# A nanobody against a bacterial cupin domain

The target is a bacterial protein containing a cupin type-2 domain. The site considered here combines several of its strands, neighbouring loops and a little helix.

Target sequence: MFIFHKETTLEDLGNGVTRRILAHDGKMMAVEVNFEQGAIGPMHNHPHEQLTYVLSGEFEFTIGEEKHVVRAGDTLYKRPNIMHGCVCLKPGTLLDTFTPVREDFLKA

Starting nanobody: QVQLQESGGGLVQAGGSLRLSCTASGRTDSIVIMGWFRQAPGKEREFVATVNAKGRYTDYADSVKGRFTISRDNAKNTVYLQMNSLKPEDTAVYYCAAWAYVKAGRRSAEEYWGQGTQVTVSS

The two are predicted to dock like this:
């Protein structure tokens, strides 16, 4: 499967956050998430295992009891059901990958 | 400074309904997201639902989708959780949470928690 960025849909999630669903098939899903300065990814958890690659910008992430500032090139691993959230310190983009597929993102 | 007050918990039979309310006070203009979490005895606190400030975007845990509905009344600074088709596994202390910007310019956010309200679903 090829997903060309130009052909993806930018979804406005509100409060300075937008999302693009990227390639997804089988057990894997890639999602682009864009943050304005100060935008919040609220604390939540889900059963999906998640890797995040910071494409650009600067973020303060909380994962469980750990809190760190991360920047372009850094990666984050989020085990199933761990509480996590972030605040965007400098405008940027995250590449979120999930297994299994976040079917809740795939609306009818 | 934001204070959160939950209400509406109680004892209910399986299949029944409850509506939880959470009213925010203090510097409520800075609140961007409100939501509900729950914690059963011996378990970790788990996400239930969130809604953004405009009420436009909601998110739910898979375990409550189709049964619970979050909504927000911004004039009253209140978020509601309508819980239908309740099951014994929904028994927990339910906590209201809010995320608010500390300063103009969105440079940092604080999270605030209520005291919790008990929901008990008997079979």
């Amino acid at each position: 499967m090829f997903i060309f960025h130009k052909e993806t849909t930018l979804e406005d999630l509100g409060n300075g956050v937008t999302r693009r669903i990227l390639a997804h098939d089988g057990k894997m899903m890639a999602v682009e998430v864009n943050f304005e300065q100060g935008a919040i990814g609220p604390m939540h958890n889900h059963p999906h295992e998640q890797l995040t690659y910071v494409l650009s910008g600067e973020f303060e992430f909380t994962i469980g009891e750990e809190k760190h500032v991360v920047r372009a090139g850094d990666t984050l691993y989020k085990r199933p059901n761990i509480m996590h959230g972030c605040v965007c310190l400098k405008p940027g983009t995250l590449l979120d990958t999930f297994t299994p597929v976040r079917e809740d993102f795939l609306k009818a | 400074q934001v204070q959160l007050q939950e209400s509406g918990g109680g004892l209910v039979q399986a299949g029944g309904s409850l509506r939880l309310s959470c009213t925010a006070s203090g510097r409520t203009d800075s609140i961007v997201i409100m939501g509900w979490f729950r914690q059963a005895p011996g378990k970790e606190r788990e996400f239930v639902a969130t809604v953004n400030a405009k009420g436009r975007y909601t998110d739910y845990a898979d375990s409550v989708k189709g049964r619970f509905t979050i909504s927000r009344d911004n004039a009253k600074n209140t978020v509601y959780l309508q819980m239908n088709s309740l099951k014994p596994e929904d028994t927990a202390v339910y906590y209201c949470a809010a995320w608010a910007y500390v300063k103009a310019g969105r440079r940092s956010a604080e999270e605030y928690w209520g005291q919790g309200t008990q929901v008990t679903v008997s079979s």

Every structure and binding outcome here comes from computational prediction, with nothing measured. Residues are numbered sequentially along each chain, not by an antibody scheme. Each round edits the parent, the best design so far, beginning with a nanobody that the prediction cannot place reliably on the target.

## The binding loops and the target surface

Is binding diminished when V32A, Y57R and E111I are made together? No, predicted binding is greatly enhanced, and this becomes the parent. The nanobody now has a defined pose: in CDR1, A32 grazes target I40; in CDR2, R57 lies against target L13 and hydrogen-bonds to its backbone; in CDR3, I111 rests on target M43. Isoleucine plausibly suits that methionine better than charged glutamate, but no edit can be credited alone.

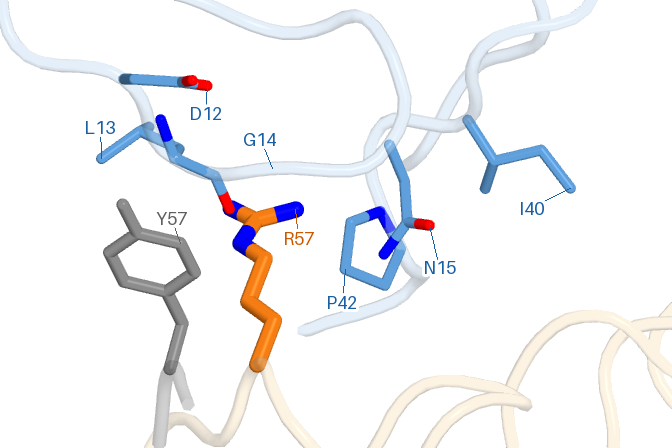
Y57R near target L13, G14 and N15, with the old side chain gray, the new one orange and target residues blue. The close-ups each come from a single predicted structure, whose polar contacts are dashed; the discussion ignores those that don't recur across predictions.

Should I prioritize I33V when choosing binders to make? Yes, predicted binding rises, and the edit is kept. The smaller CDR1 side chain retains contact with target P42 but leaves target I40, while binder N52 and R57 lose hydrogen bonds to target N15 and L13. These losses do not explain the gain.

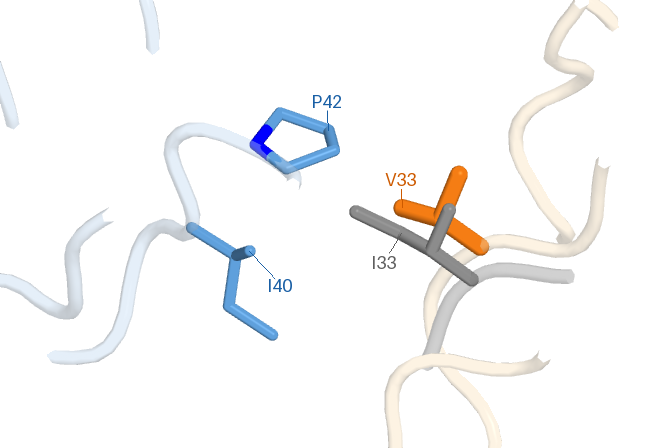
I33V beside target I40 and P42.

What does R106D do to affinity? It lowers predicted affinity sharply. In CDR3, arginine lies against target G38, whereas the short, acidic aspartate finds no lasting contact. Binder G105 also loses its backbone hydrogen bond to target Q37, and binder E44 its salt bridge to target R79, suggesting a disturbance that spreads.

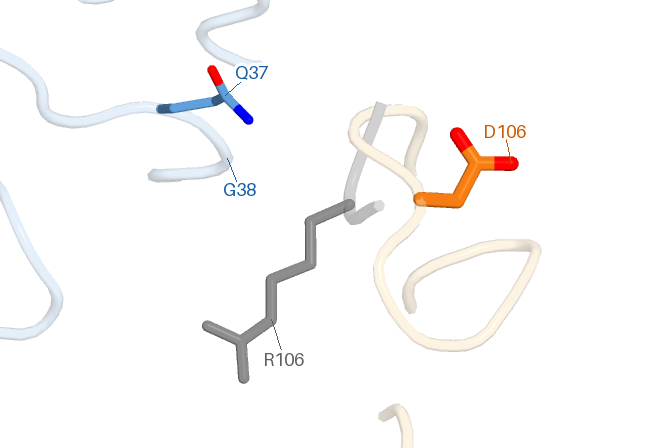
R106D with target Q37 and G38.

How, does W99Q change binding? It boosts predicted binding and joins the parent. Like tryptophan, this CDR3 glutamine contacts target P42 and M43, but its amide adds a hydrogen bond to the M43 backbone. Binder A109 gains a backbone hydrogen bond to target E60. Together these may outweigh losses elsewhere, including binder R57's salt bridge to target E11.

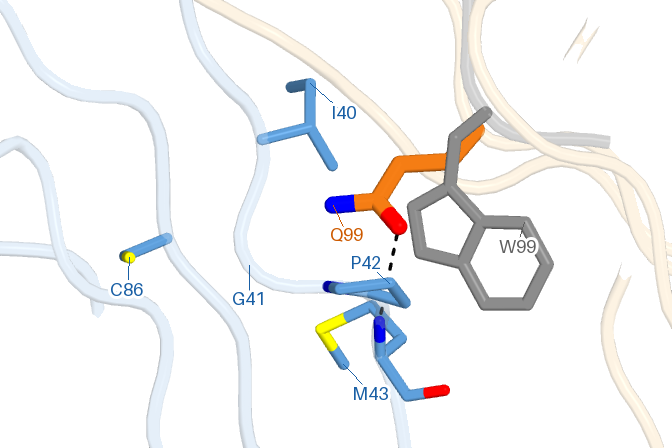
W99Q among target I40, P42 and M43.

## CDR2 and the middle of CDR3

After N52D, R106L and R107I, does the binder hold on more or less avidly? Much less avidly, the model suggests. D52 preserves asparagine's hydrogen bond to target N15, and I107 settles against target G38 and L89. However, L106 lacks arginine's contact with G38, and binder G105's bond to target Q37 disappears. This echoes R106D, though the blame cannot be separated.

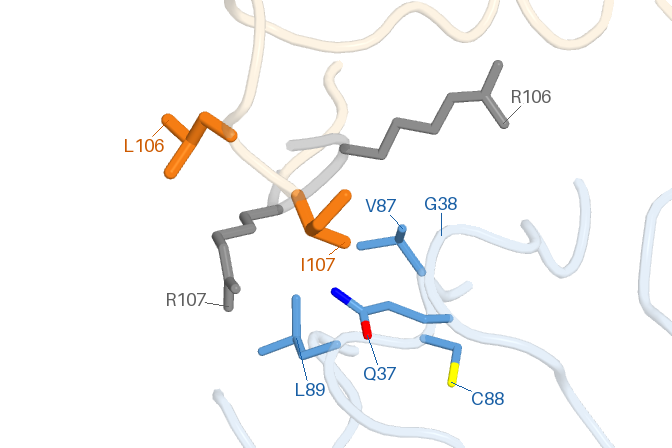
R106L and R107I near target Q37, G38 and L89.

Is the A53R variant tighter or looser than the parent? Neither; predicted affinity is about the same, and the parent stays. This CDR2 position has no consistent target contact as alanine or arginine, so the added charge apparently finds no partner.

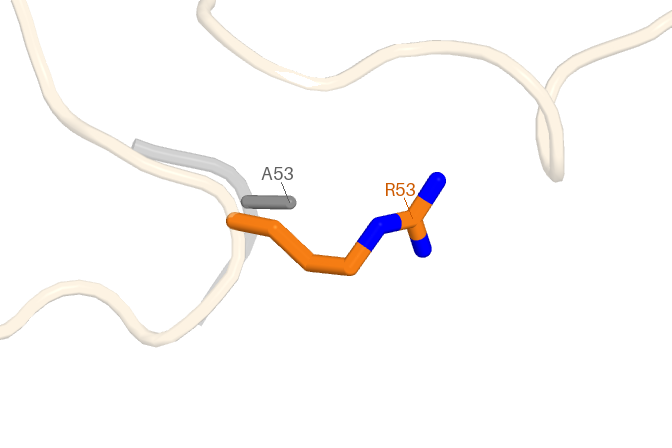
A53R, with no target residue close enough to draw.

Is binding diminished by R57I, G105N and R107W together? No, predicted binding is about level, so the parent stands. I57 trades target L13 for target G14 and N15. N105 loses glycine's bond to target Q37, while W107 lies against Q37 and G38, where binder R106 loses contact. Gains may be offsetting losses.

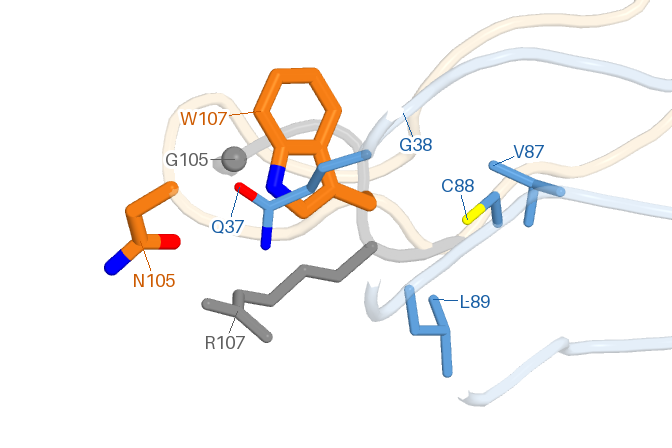
G105N and R107W near target Q37 and G38.

Does A104R deserve priority? Not particularly; predicted binding barely changes, and the edit is not kept. Neither side chain at this CDR3 position engages the target steadily, which probably explains the tolerance.

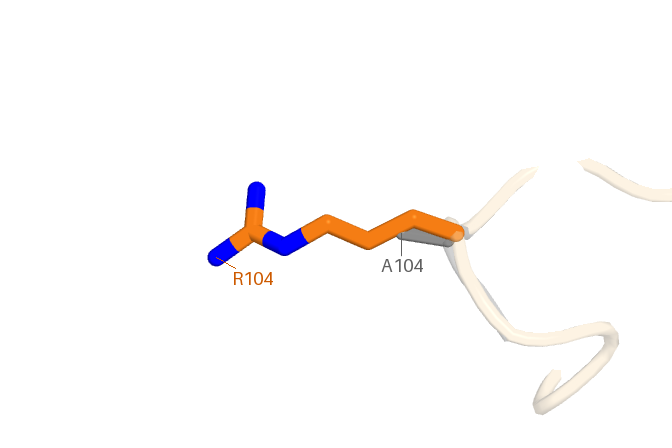
A104R, with no target residue near enough to show.

## CDR3 beside target Q37 and G38

What does G105D do to affinity? It lowers it in the prediction. Aspartate loses glycine's backbone hydrogen bond to target Q37, and binder R106 leaves target G38. New contacts, including binder R107 on target L89, apparently fail to compensate. Glycine may permit a backbone shape that other residues adopt less easily.

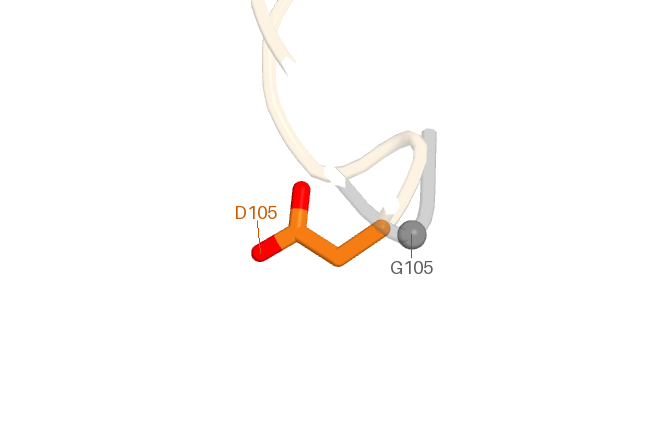
G105D, with no target residue within drawing range.

How does R106S change binding? It erodes predicted binding. Serine does not maintain arginine's contact with target G38, and binder G105 again loses its bond to target Q37. Since serine is neutral, the earlier R106D result probably reflects losing arginine as well as adding negative charge.

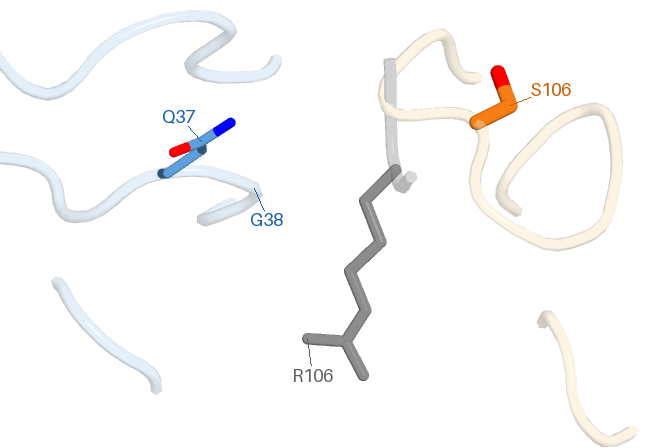
R106S alongside target Q37 and G38.

After G105L, is binding more or less avid? Far less avid, as modelled. Leucine gives up the backbone bond to target Q37 and gains no stable contact. This fits a preference for glycine, although the level result with G105N and its companion edits suggests that the preference depends on context.

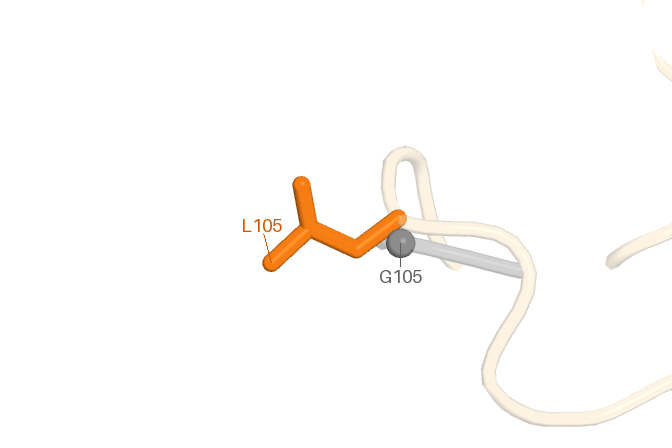
G105L, with no target residue close enough to appear.

Is the Y101T variant tighter or looser than the parent? It is predicted to be much looser. Tyrosine hydrogen-bonds to the backbone of target G38 and leans on target I40, while threonine only brushes them. Binder G105 and R106 lose their contacts too, so the large ring may brace this stretch of CDR3.

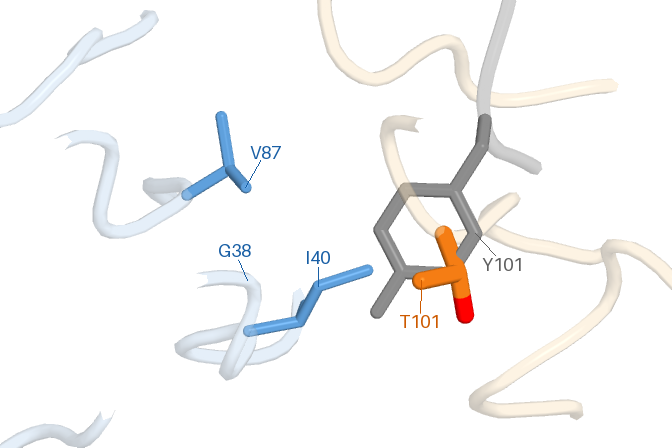
Y101T near target G38, I40 and V87.

## Around target N15, I40 and P42

Is binding diminished with N52Y, D59S and Y101E? Yes, heavily, according to the prediction. Y52 exchanges the hydrogen bond to target N15 for one to the target I40 backbone, and position 59 remains out of contact. E101 loses tyrosine's hold on target G38 and I40, and other CDR3 contacts vanish. Given Y101T, the missing ring is a likely contributor.

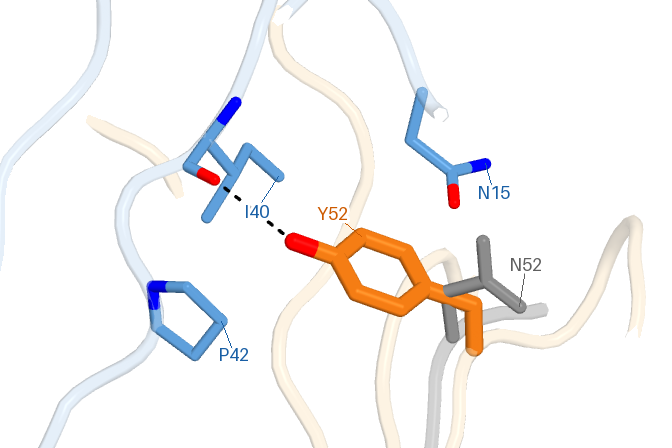
N52Y with target N15, I40 and P42.

Should I prioritize A109V? There is no particular reason; predicted binding is essentially unchanged, and the parent remains. Valine preserves this CDR3 position's backbone hydrogen bonds to target E60 and K67 and adds hydrophobic contact with target I40 and V87. Framework residue F37 meanwhile leaves target H44. Extra packing brings no evident net benefit.

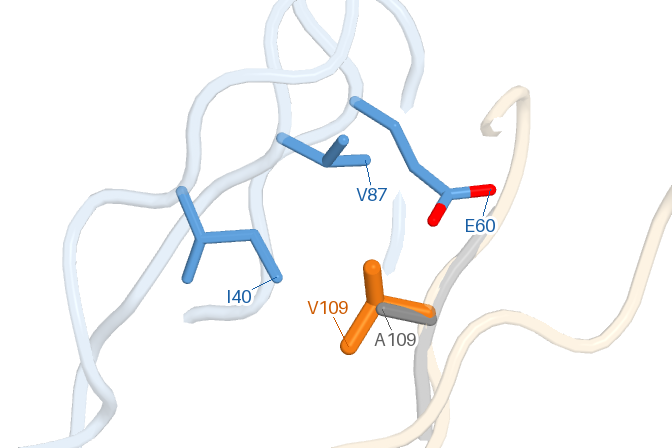
A109V among target I40, E60 and V87.

What do T50V, K54Y and R106F do to affinity? They lower predicted affinity greatly. The two CDR2 positions have only glancing contacts to begin with, and Y54 has none. F106 merely skims target G38, and binder G105's bond to target Q37 is lost. The result is not isolated, but matches every other replacement of R106.

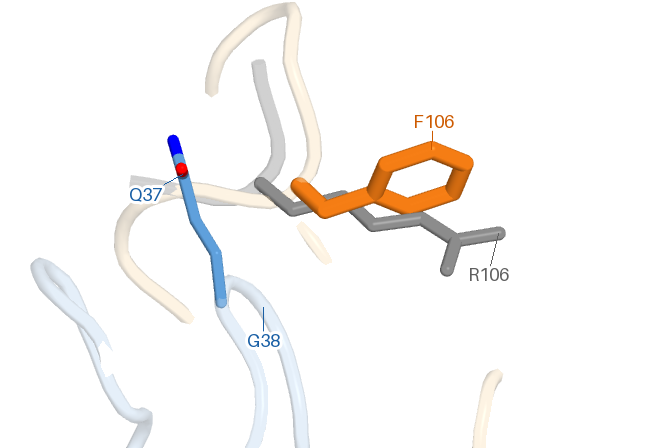
R106F near target Q37 and G38.

How do V33I, Y101E and I111L change binding? They severely erode predicted binding, leaving no reliable pose. In the parent, these positions together cover target G38, I40, P42 and M43. Reversing I33V and removing the ring at 101 are both plausible causes, while the effect of I111L is unknown.

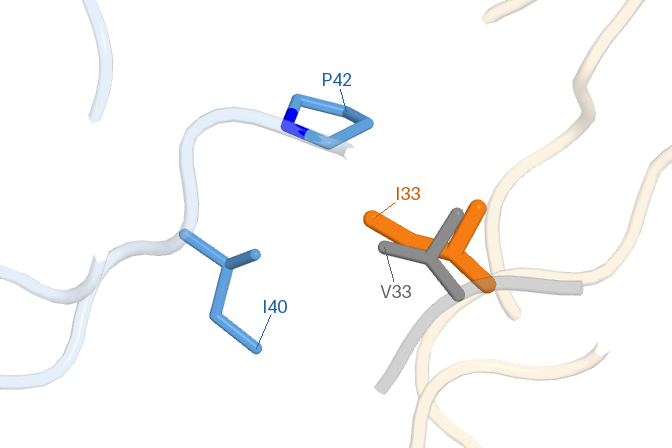
V33I beside target I40 and P42.

After D59N, does the binder bind more or less avidly? Less avidly, the model suggests. Neither residue at this CDR2 position steadily touches the target, yet binder F37, Q99 and G105 lose contacts with target H44, M43 and Q37, respectively. The effect seems indirect, and its cause is unclear.

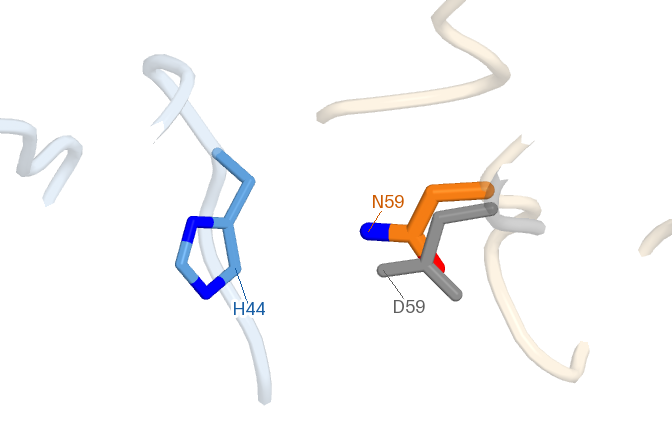
D59N with target H44.

Is the Y101W variant tighter or looser than the parent? Neither; predicted affinity roughly matches, and tyrosine is retained. Tryptophan reproduces both the hydrogen bond to the target G38 backbone and the contact with target I40. A large aromatic side chain able to donate a hydrogen bond seems to be what matters.

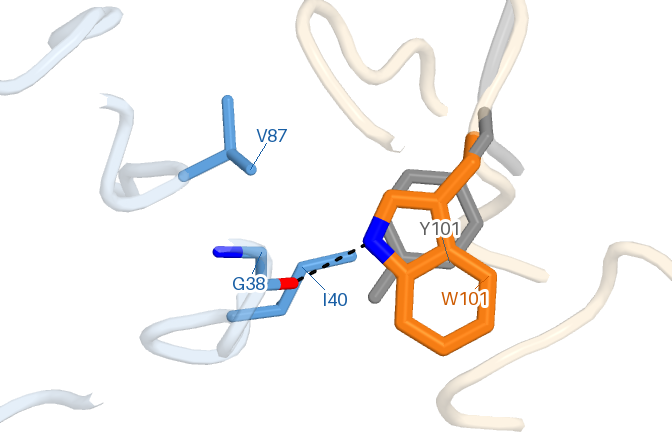
Y101W near target G38, I40 and V87.

Is binding diminished in the V33D variant? Yes, predicted binding falls. Aspartate still meets target P42 but loses the contact with target I40 that valine makes in this parent. A charge probably suits this hydrophobic patch poorly. Since isoleucine also does worse than valine, size appears to matter too.

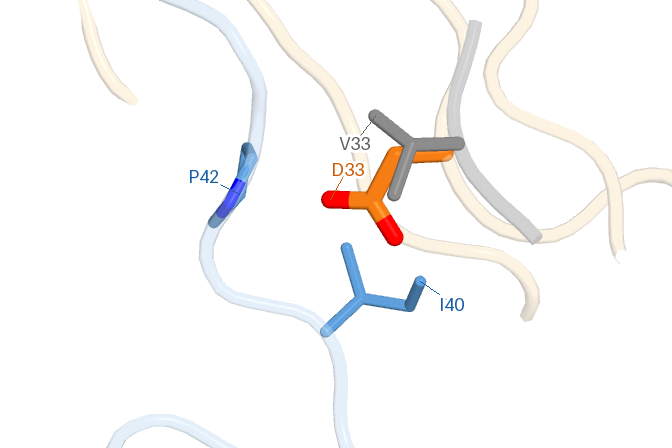
V33D next to target I40 and P42.

## What the target wants from a binder

The best design comes from the fourth round and carries V32A, I33V, Y57R, W99Q and E111I. It has a confidently modelled interface and far better predicted binding than the start.

Its sequence: QVQLQESGGGLVQAGGSLRLSCTASGRTDSIAVMGWFRQAPGKEREFVATVNAKGRRTDYADSVKGRFTISRDNAKNTVYLQMNSLKPEDTAVYYCAAQAYVKAGRRSAEIYWGQGTQVTVSS

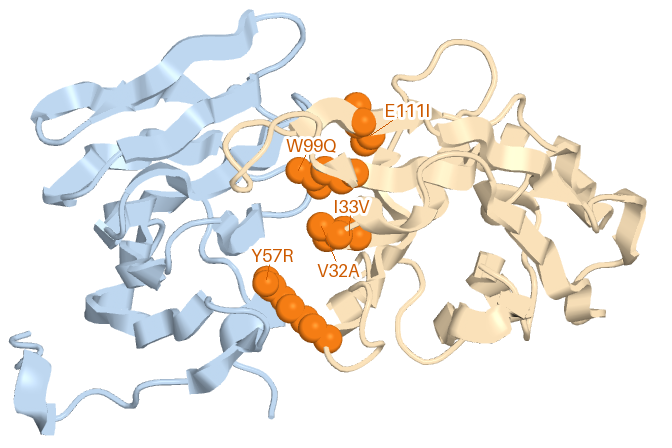
The final complex, with the target pale blue, the binder pale orange and side chains that differ from the start as orange spheres.

The predictions favor covering target I40, P42 and M43 while hydrogen-bonding to the nearby backbone. On the binder, that means a small hydrophobic valine at 33, glutamine at 99, and tyrosine or tryptophan at 101, with I111 resting on target M43. G105 and R106 are the preferred partners for target Q37 and G38.

Around this centre, binder N52 and R57 hydrogen-bond to target N15 and L13, and binder residues 108 to 110 make polar contacts with target E60 and K67. The framework takes part too: F37 and F47 meet target H44, and E44 pairs with target R79. Most of these surrounding contacts are not tested individually.

The predictions argue against replacing binder R106, putting leucine or aspartate at 105, removing the aromatic ring at 101, placing aspartate at 33, or changing D59 to asparagine. Arginine at 53 or 104 and valine at 109 are tolerated, with no expected gain in binding.